# Editing a nanobody against a Chloroflexota ABM domain protein

The target was an ABM domain-containing protein from a Chloroflexota bacterium.

Target sequence: MTGRVTVFFEANPERRARLLELLRADAEGSPAEPGNVCFRVSQDIVDSDRFVICEDWESREALHEHFEQDYAKAVKAAFTDPQLITGFDTWFAGEGA

Starting nanobody, numbered sequentially along the chain: QVQLQESGGGLVQAGSSLRLACAATGSIYRINFMGWYRQAPGKQRGMVAIIFAFGFTDYADSVKGRFTISRDNAKNTVYLQMNSLKPEDTATYYCHAQATKGPGNPKGSAYYWGQGTQVTVSS

Structure prediction before any mutation:
Amino acid sequence: MTGRVTVFFEANPERRARLLELLRADAEGSPAEPGNVCFRVSQDIVDSDRFVICEDWESREALHEHFEQDYAKAVKAAFTDPQLITGFDTWFAGEGA
Amino acid sequence: QVQLQESGGGLVQAGSSLRLACAATGSIYRINFMGWYRQAPGKQRGMVAIIFAFGFTDYADSVKGRFTISRDNAKNTVYLQMNSLKPEDTATYYCHAQATKGPGNPKGSAYYWGQGTQVTVSS
Repeated sequence: MTGRVTVFFEANPERRARLLELLRADAEGSPAEPGNVCFRVSQDIVDSDRFVICEDWESREALHEHFEQDYAKAVKAAFTDPQLITGFDTWFAGEGA
Repeated sequence: QVQLQESGGGLVQAGSSLRLACAATGSIYRINFMGWYRQAPGKQRGMVAIIFAFGFTDYADSVKGRFTISRDNAKNTVYLQMNSLKPEDTATYYCHAQATKGPGNPKGSAYYWGQGTQVTVSS
């Protein structure tokens, strides 16, 4: 099963610079991982606090191994921290009605 | 809006097991993560275990191999199975979650905390 993930999120404006540091590390490391098809972080052209991560991985195993990387763990932790990310929603391939 | 209700805490002897449960109720389209944090007196609240919507998990190093988080999607409930409990695991355990009322909109989501459940492990 391929691992396609899209995350819509909003940064805390006061901590956006720190969040960007974490996101850059993830975006720099992820394309070199075995099984990465795509990893893109995009900032909204109208609202600089809004972002989308688009990821595509060849397999669930590749995505699982991605989450073992320190930069991936740091970003995943950010999604549990309302001081960094004030809201988000995650879409997975094959989910939904 | 969303309420988190913990259960399963108690007083046990070292080496015992406990199972915590946290049920999420209210107006929920998707729960993006649920998990457990703990706080001992004089310490900061710290992550114990988290499960994300796709089933990926994360654990604090101090609990790896002893604690297992799981989710019952039909009940919007997560469980923390705590085996081989140590006095150092004594803390108030808090359920933490992020949920949205509608797809794709960060502003339609929020973070929630439960009231906490006490786990006390005697030596």

All structures and outcomes were computed, not measured, with each effect judged by comparing predicted interfaces.

## 1. H96D/G104R

H96D/G104R was predicted to impair binding relative to the starting design, the first template. Binder R104 kept the backbone hydrogen bond to target D89 and added packing against target F8, while D96 lost the histidine's faint contact with target T80. These small changes did not explain the decline.

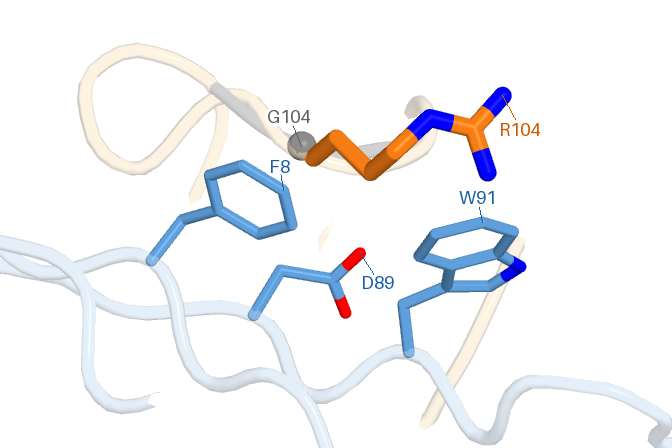
G104R near target F8, D89 and W91, with the old side chain gray, the new one orange and target residues blue. Only one of the repeated predictions is pictured each time, with dashes for its possible hydrogen bonds; the text goes by what most predictions agree on, which may be fewer bonds.

## 2. N32D/F56T

N32D/F56T was computed to be strongly unfavorable, and the mutant could not be placed reliably. Binder N32 had hydrogen-bonded to target D89 and the backbone of F88 and T90, while F56 had rested against target L63, H64 and F67. Aspartate lacks asparagine's donor group and may have repelled D89, though the lost aromatic ring could also have mattered.

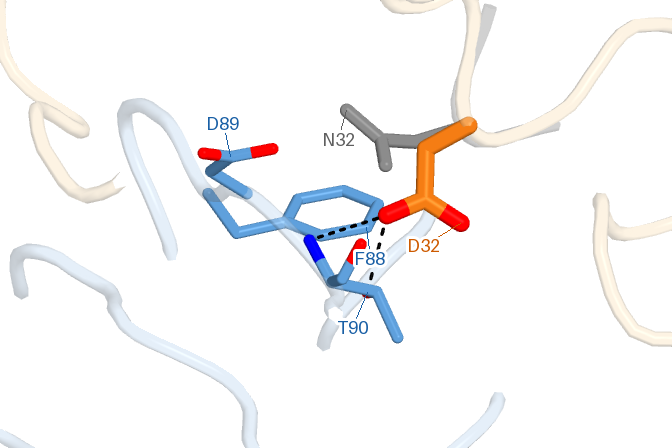
N32D beside target F88, D89 and T90.

## 3. F33H/Q98M/P103I/P106Y

The predicted effect of F33H/Q98M/P103I/P106Y was strongly negative, with no dependable complex to inspect. Binder F33 and Q98 had both contacted target F88, P103 had met target W91, and P106 had lain against target F8, F9, E10 and G87. Replacing both prolines may have reshaped CDR3, but no edit could be singled out.

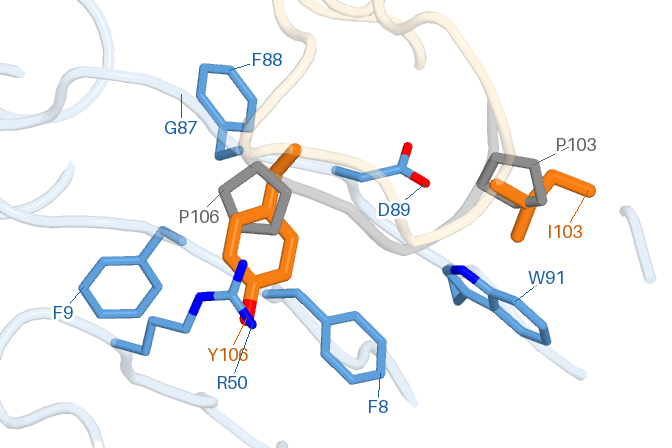
P106Y and P103I with target F8, F9, G87 and W91.

## 4. I50H/F56Q/P106M

I50H/F56Q/P106M was predicted to be deleterious. Binder H50 still met target T80, but Q56 retained only F67 of the target patch that phenylalanine had covered. M106 exchanged target E10 for R50, and binder P103 left target W91. Thinner packing was a plausible cause.

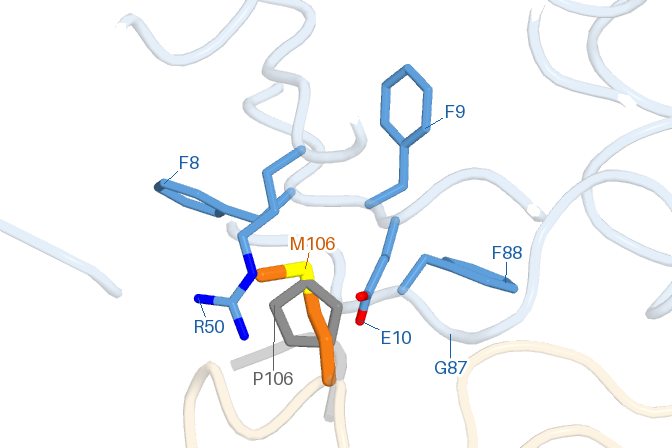
P106M among target F8, F9, E10, R50 and G87.

## 5. R30N/F54V/K107D/Y111N

R30N/F54V/K107D/Y111N was predicted to impair binding severely, and no trustworthy pose emerged. The edits removed the positive charges through which binder R30 and K107 had paired with target D89 and E10. They also removed the F54 ring from target F92 and the Y111 ring from a broad patch around target F79, P82 and F88. Any of these losses could have contributed.

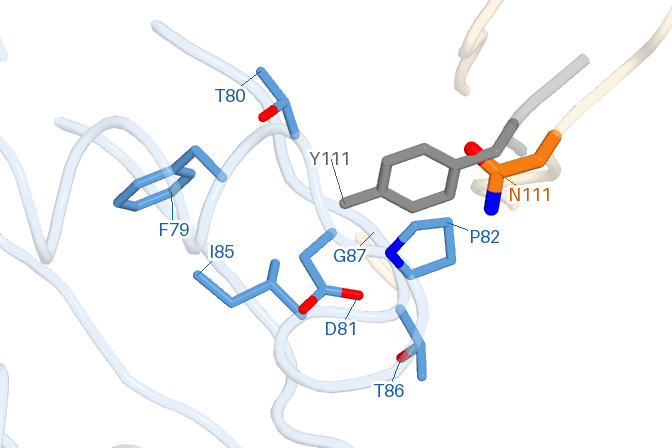
Y111N near target F79, T80, P82 and I85.

## 6. F52W/A53L/K107R

F52W/A53L/K107R was computed to be favorable and became the template. The larger ring of binder W52 reached target F79 as well as K76 and T80, and L53 gained packing against target T90. R107 kept the salt bridge to target E10 and added another to D47, as arginine's broad charged group allows. Fuller packing and charge pairing may both have helped.

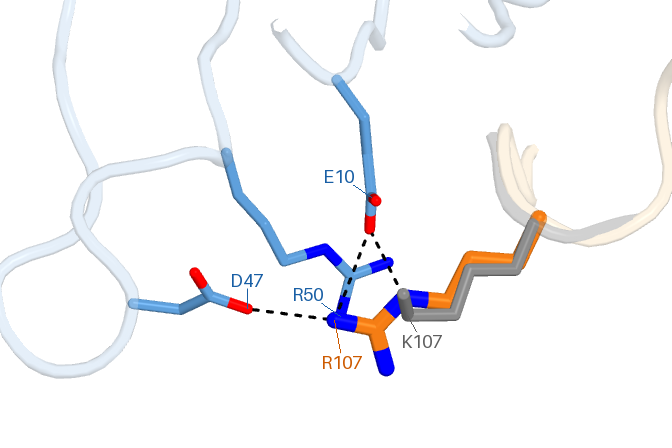
K107R with target E10, D47 and R50.

## 7. L53K/F54G/R107K

L53K/F54G/R107K was predicted to be neutral, so the template stayed. Binder G54 lost the ring's contact with target F92 but kept a backbone hydrogen bond to target R60. K53 left target T90 for F92 and paired with target E95, while K107 lost target D47. Gains and losses may have cancelled.

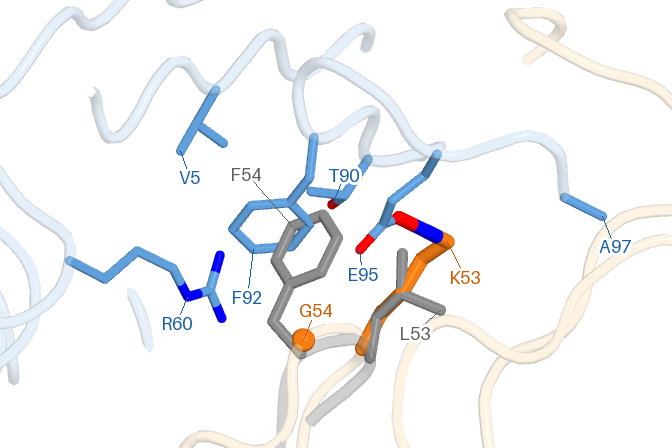
F54G and L53K near target R60, T90, F92 and E95.

## 8. D58W/Q98Y

D58W/Q98Y had a large negative predicted effect. Binder W58 traded a salt bridge with target K76 for packing against K73, K76 and A77, and Y98 still bonded to the target F88 backbone. However, binder N32 lost hydrogen bonds to target F88 and D89, suggesting that the added bulk disturbed the fit along this strand.

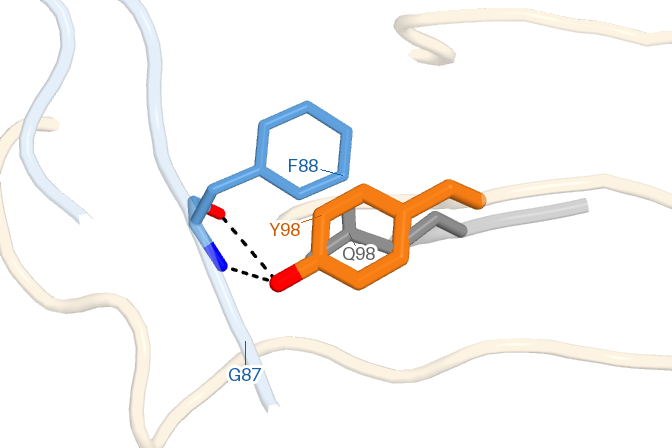
Q98Y beside target G87 and F88.

## 9. R30S/G55D/R107D

R30S/G55D/R107D was computed to be unfavorable. Binder S30 gave up the salt bridge to target D89, and D55 only grazed target R60. D107 paired with target R50 but put negative charge beside target E10. Binder N32 also lost hydrogen bonds. A more acidic binder probably suited these target carboxylates poorly.

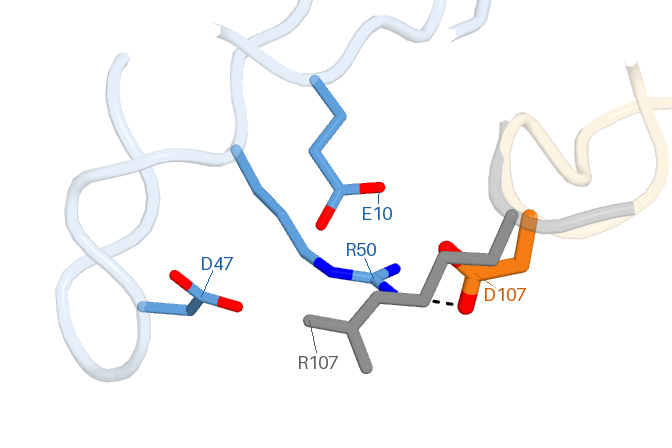
R107D among target E10, D47 and R50.

## 10. F54I/G102H

F54I/G102H was predicted to improve binding, and both edits were carried forward. Binder I54 kept its contacts with target R60 and F92 and also reached target F67. H102, like the glycine before it, scarcely met target D89. The branched side chain may have fitted this hydrophobic patch better, although neither edit was tested alone.

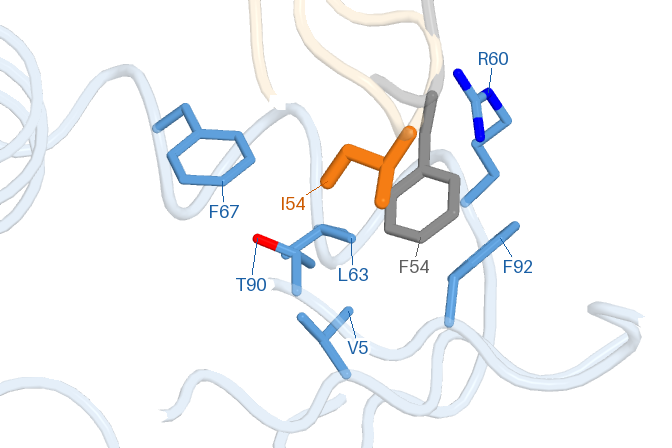
F54I with target R60, L63, F67 and F92.

## 11. N32Q/I50Y/Q98I/R107Y

N32Q/I50Y/Q98I/R107Y was predicted to be highly deleterious. Binder Q32 and I98 still lay against target F88, but neither bonded to its backbone. Y107 replaced the salt bridges with packing against target F8 and E10, and Y50 found no stable partner. Packing apparently could not make up for the lost polar interactions.

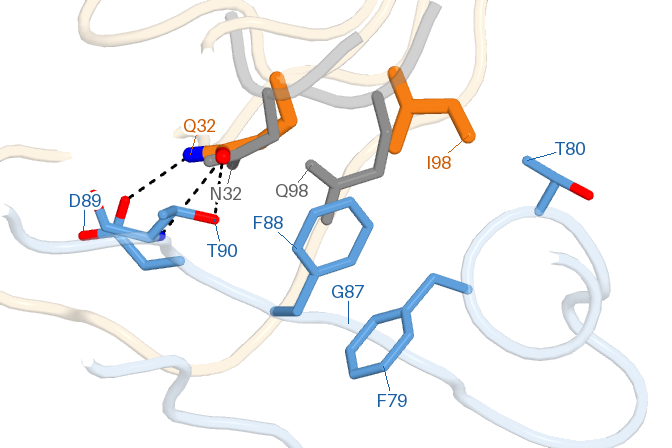
N32Q and Q98I around target F88, D89 and T90.

## 12. L53T/R107S/S109M

For L53T/R107S/S109M, the predicted effect was negative. Binder T53 still met target T90, but S107 lost the salt bridges to target E10 and D47. M109 spread along target G87 to D89 at the expense of serine's hydrogen bond to the F88 backbone. Again, lost polar contacts were a likely cost.

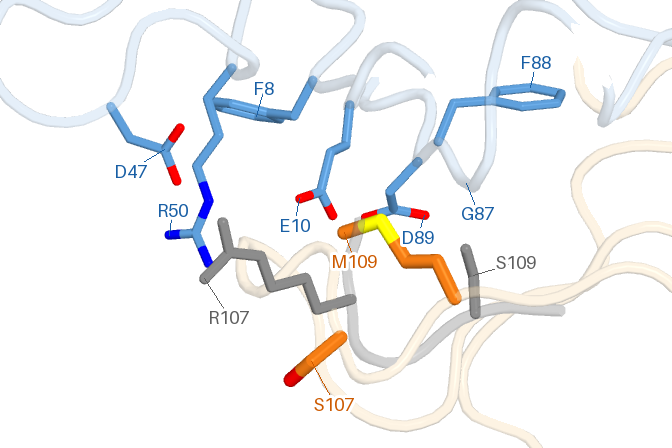
S109M and R107S with target E10, D47, G87, F88 and D89.

## 13. I50V/S109E

I50V/S109E was predicted to impair binding. Binder V50 lost an already marginal contact with target T80. E109 no longer bonded to the target F88 backbone and only brushed T86, while binder N32 lost its bond to target D89. A long, charged side chain seemed a poor substitute for serine's small hydroxyl.

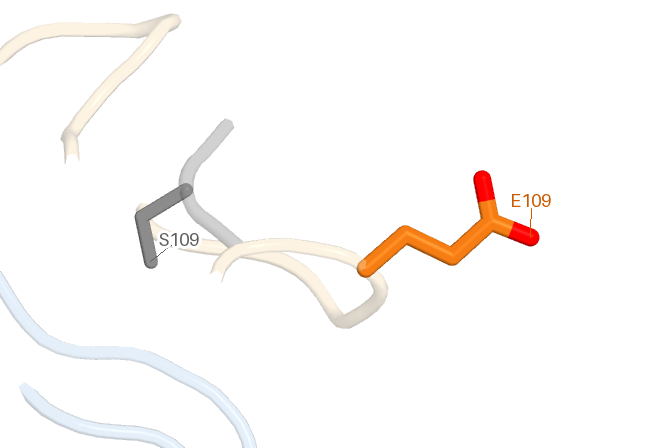
S109E, with the old binder laid onto the new pose and no target residue near enough to draw.

## 14. F56G/G104N/S109D/Y111R

F56G/G104N/S109D/Y111R was computed to be very unfavorable. Binder G56 left the target patch around H64 and F67, N104 lost the bond to target D89, and D109 lost the bond to target F88. R111 preserved hydrogen bonds to the target F79 and I85 backbone but packed only against P82, suggesting that tyrosine's ring mattered alongside its hydroxyl.

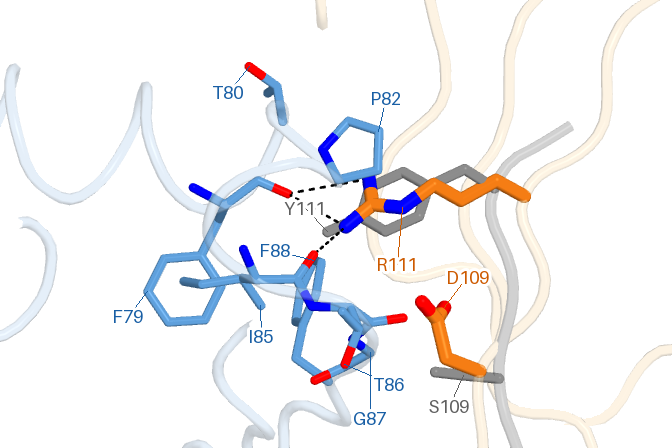
Y111R and S109D near target F79, P82, I85, T86 and F88.

## 15. I54F/Q98N/H102G/R107K

I54F/Q98N/H102G/R107K was predicted to be deleterious. Apart from Q98N, these edits restored starting residues: binder F54 lost target F67, K107 lost target D47, and G102 remained peripheral. N98 no longer bonded to the target F88 backbone, perhaps because its amide fell short. Its effect could not be separated from the reversions.

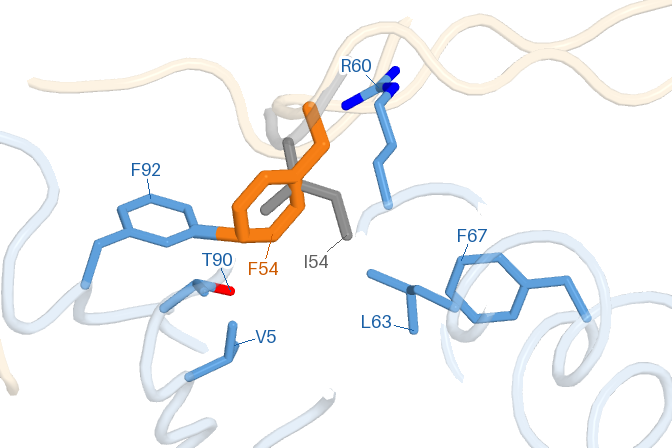
I54F among target V5, R60, F67, T90 and F92.

## 16. I54G/F56Y/G104F/G108S

I54G/F56Y/G104F/G108S was predicted to be beneficial and became the template. Binder Y56 kept target H64 and F67, reached K76 and hydrogen-bonded to E68. F104 added packing against target F8 and W91 while retaining the backbone bond to D89. G54 gave up its packing, but binder L53 now covered target F92, and S108 made no lasting contact. The new aromatic contacts may have outweighed losses such as the salt bridge between binder D58 and target K76.

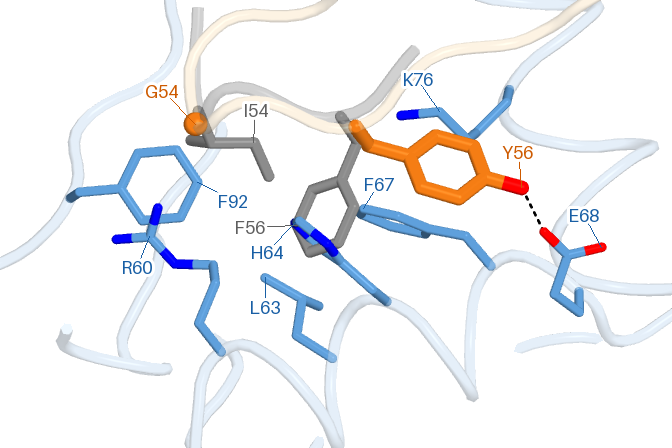
F56Y and I54G with target R60, H64, F67, E68, K76 and F92.

## 17. N32Q/H96N

The predicted effect of N32Q/H96N was strongly negative. Binder Q32 bonded to target D89 and T90 but, as in mutant 11, missed the F88 backbone. N96 lost a faint contact with target T80. The longer amide may have fitted the strand poorly, though H96 could also have supported the binder's own structure.

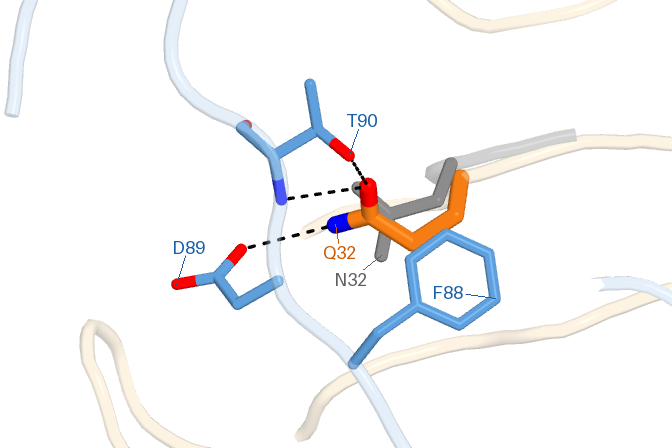
N32Q against target F88, D89 and T90.

## 18. T100Y/Y111L

T100Y/Y111L was predicted to impair binding greatly. Binder Y100 kept target D89 but lost the bond to the F88 backbone. L111, lacking both ring and hydroxyl, lost its bonds to target F79 and I85 and touched only P82. Binder R30 also lost its salt bridge to target D89, so the cost was probably spread across the site.

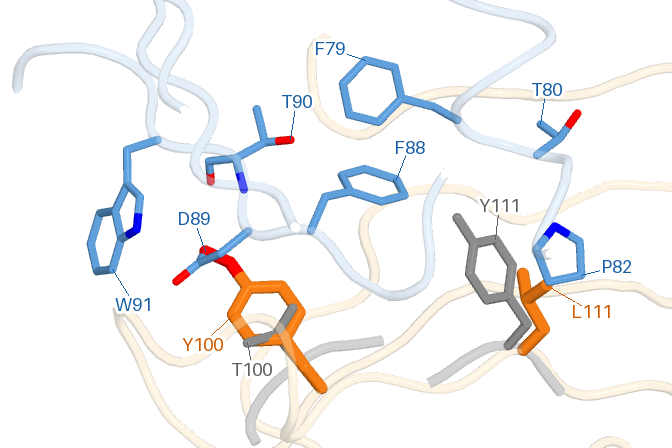
Y111L and T100Y near target F79, P82, F88 and D89.

## 19. N105D/R107K/S109V/Y111G

N105D/R107K/S109V/Y111G was computed to be strongly unfavorable and yielded no credible pose. Binder N105 had been peripheral, and R107K had appeared in a neutral mutant. That left the loss of the S109 and Y111 hydroxyls, both positioned at target backbone contacts, and of the tyrosine ring as the likelier explanation.

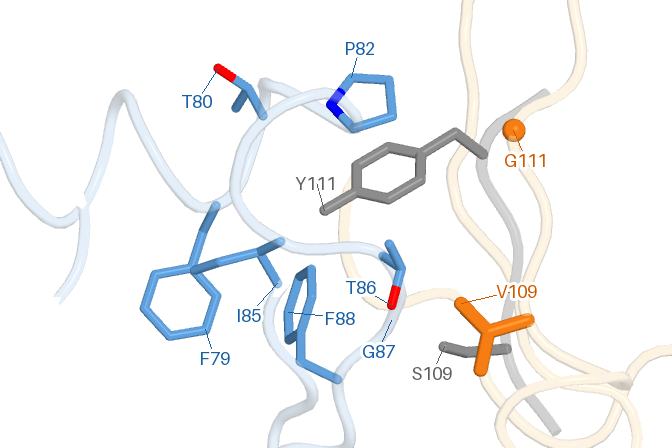
Y111G and S109V with target F79, P82, I85 and F88.

## The resulting design

Mutant 16 was the best overall, with predicted binding far better than that of the starting design. Relative to the start, it carried F52W/A53L/F54G/F56Y/G102H/G104F/K107R/G108S.

Final sequence: QVQLQESGGGLVQAGSSLRLACAATGSIYRINFMGWYRQAPGKQRGMVAIIWLGGYTDYADSVKGRFTISRDNAKNTVYLQMNSLKPEDTATYYCHAQATKHPFNPRSSAYYWGQGTQVTVSS

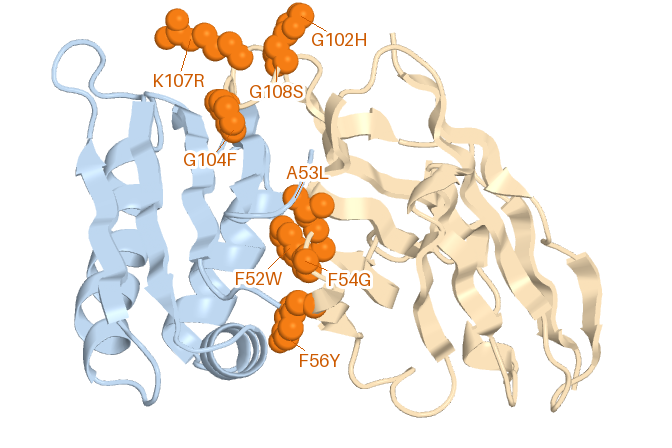
The final complex, with the target pale blue, the binder pale orange and side chains that differ from the start as orange spheres.

## What this target wants from a binder

The predictions favored precise hydrogen bonding to the target strand from F88 to T90, supplied by binder N32, Q98, T100 and S109, with R30 pairing with target D89. They also favored tyrosine at binder position 111, which combined broad packing with bonds to the target F79 and I85 backbone. Every mutant that altered one of these positions fared worse, although always alongside other edits.

Around that core, the predictions favored aromatic binder residues: W52 against target K76, F79 and T80, Y56 against target H64, F67 and E68, and F104 against target F8 and W91. Binder position 107 suited a positive charge facing target E10, with arginine also reaching D47. Position 54 tolerated glycine when residue 53 covered target F92.

The predictions argued against resizing the amides at binder positions 32 and 98, placing acidic groups near target E10 or D89, removing the rings at binder positions 56 and 111, and gaining packing at the cost of hydrogen bonds to the target backbone.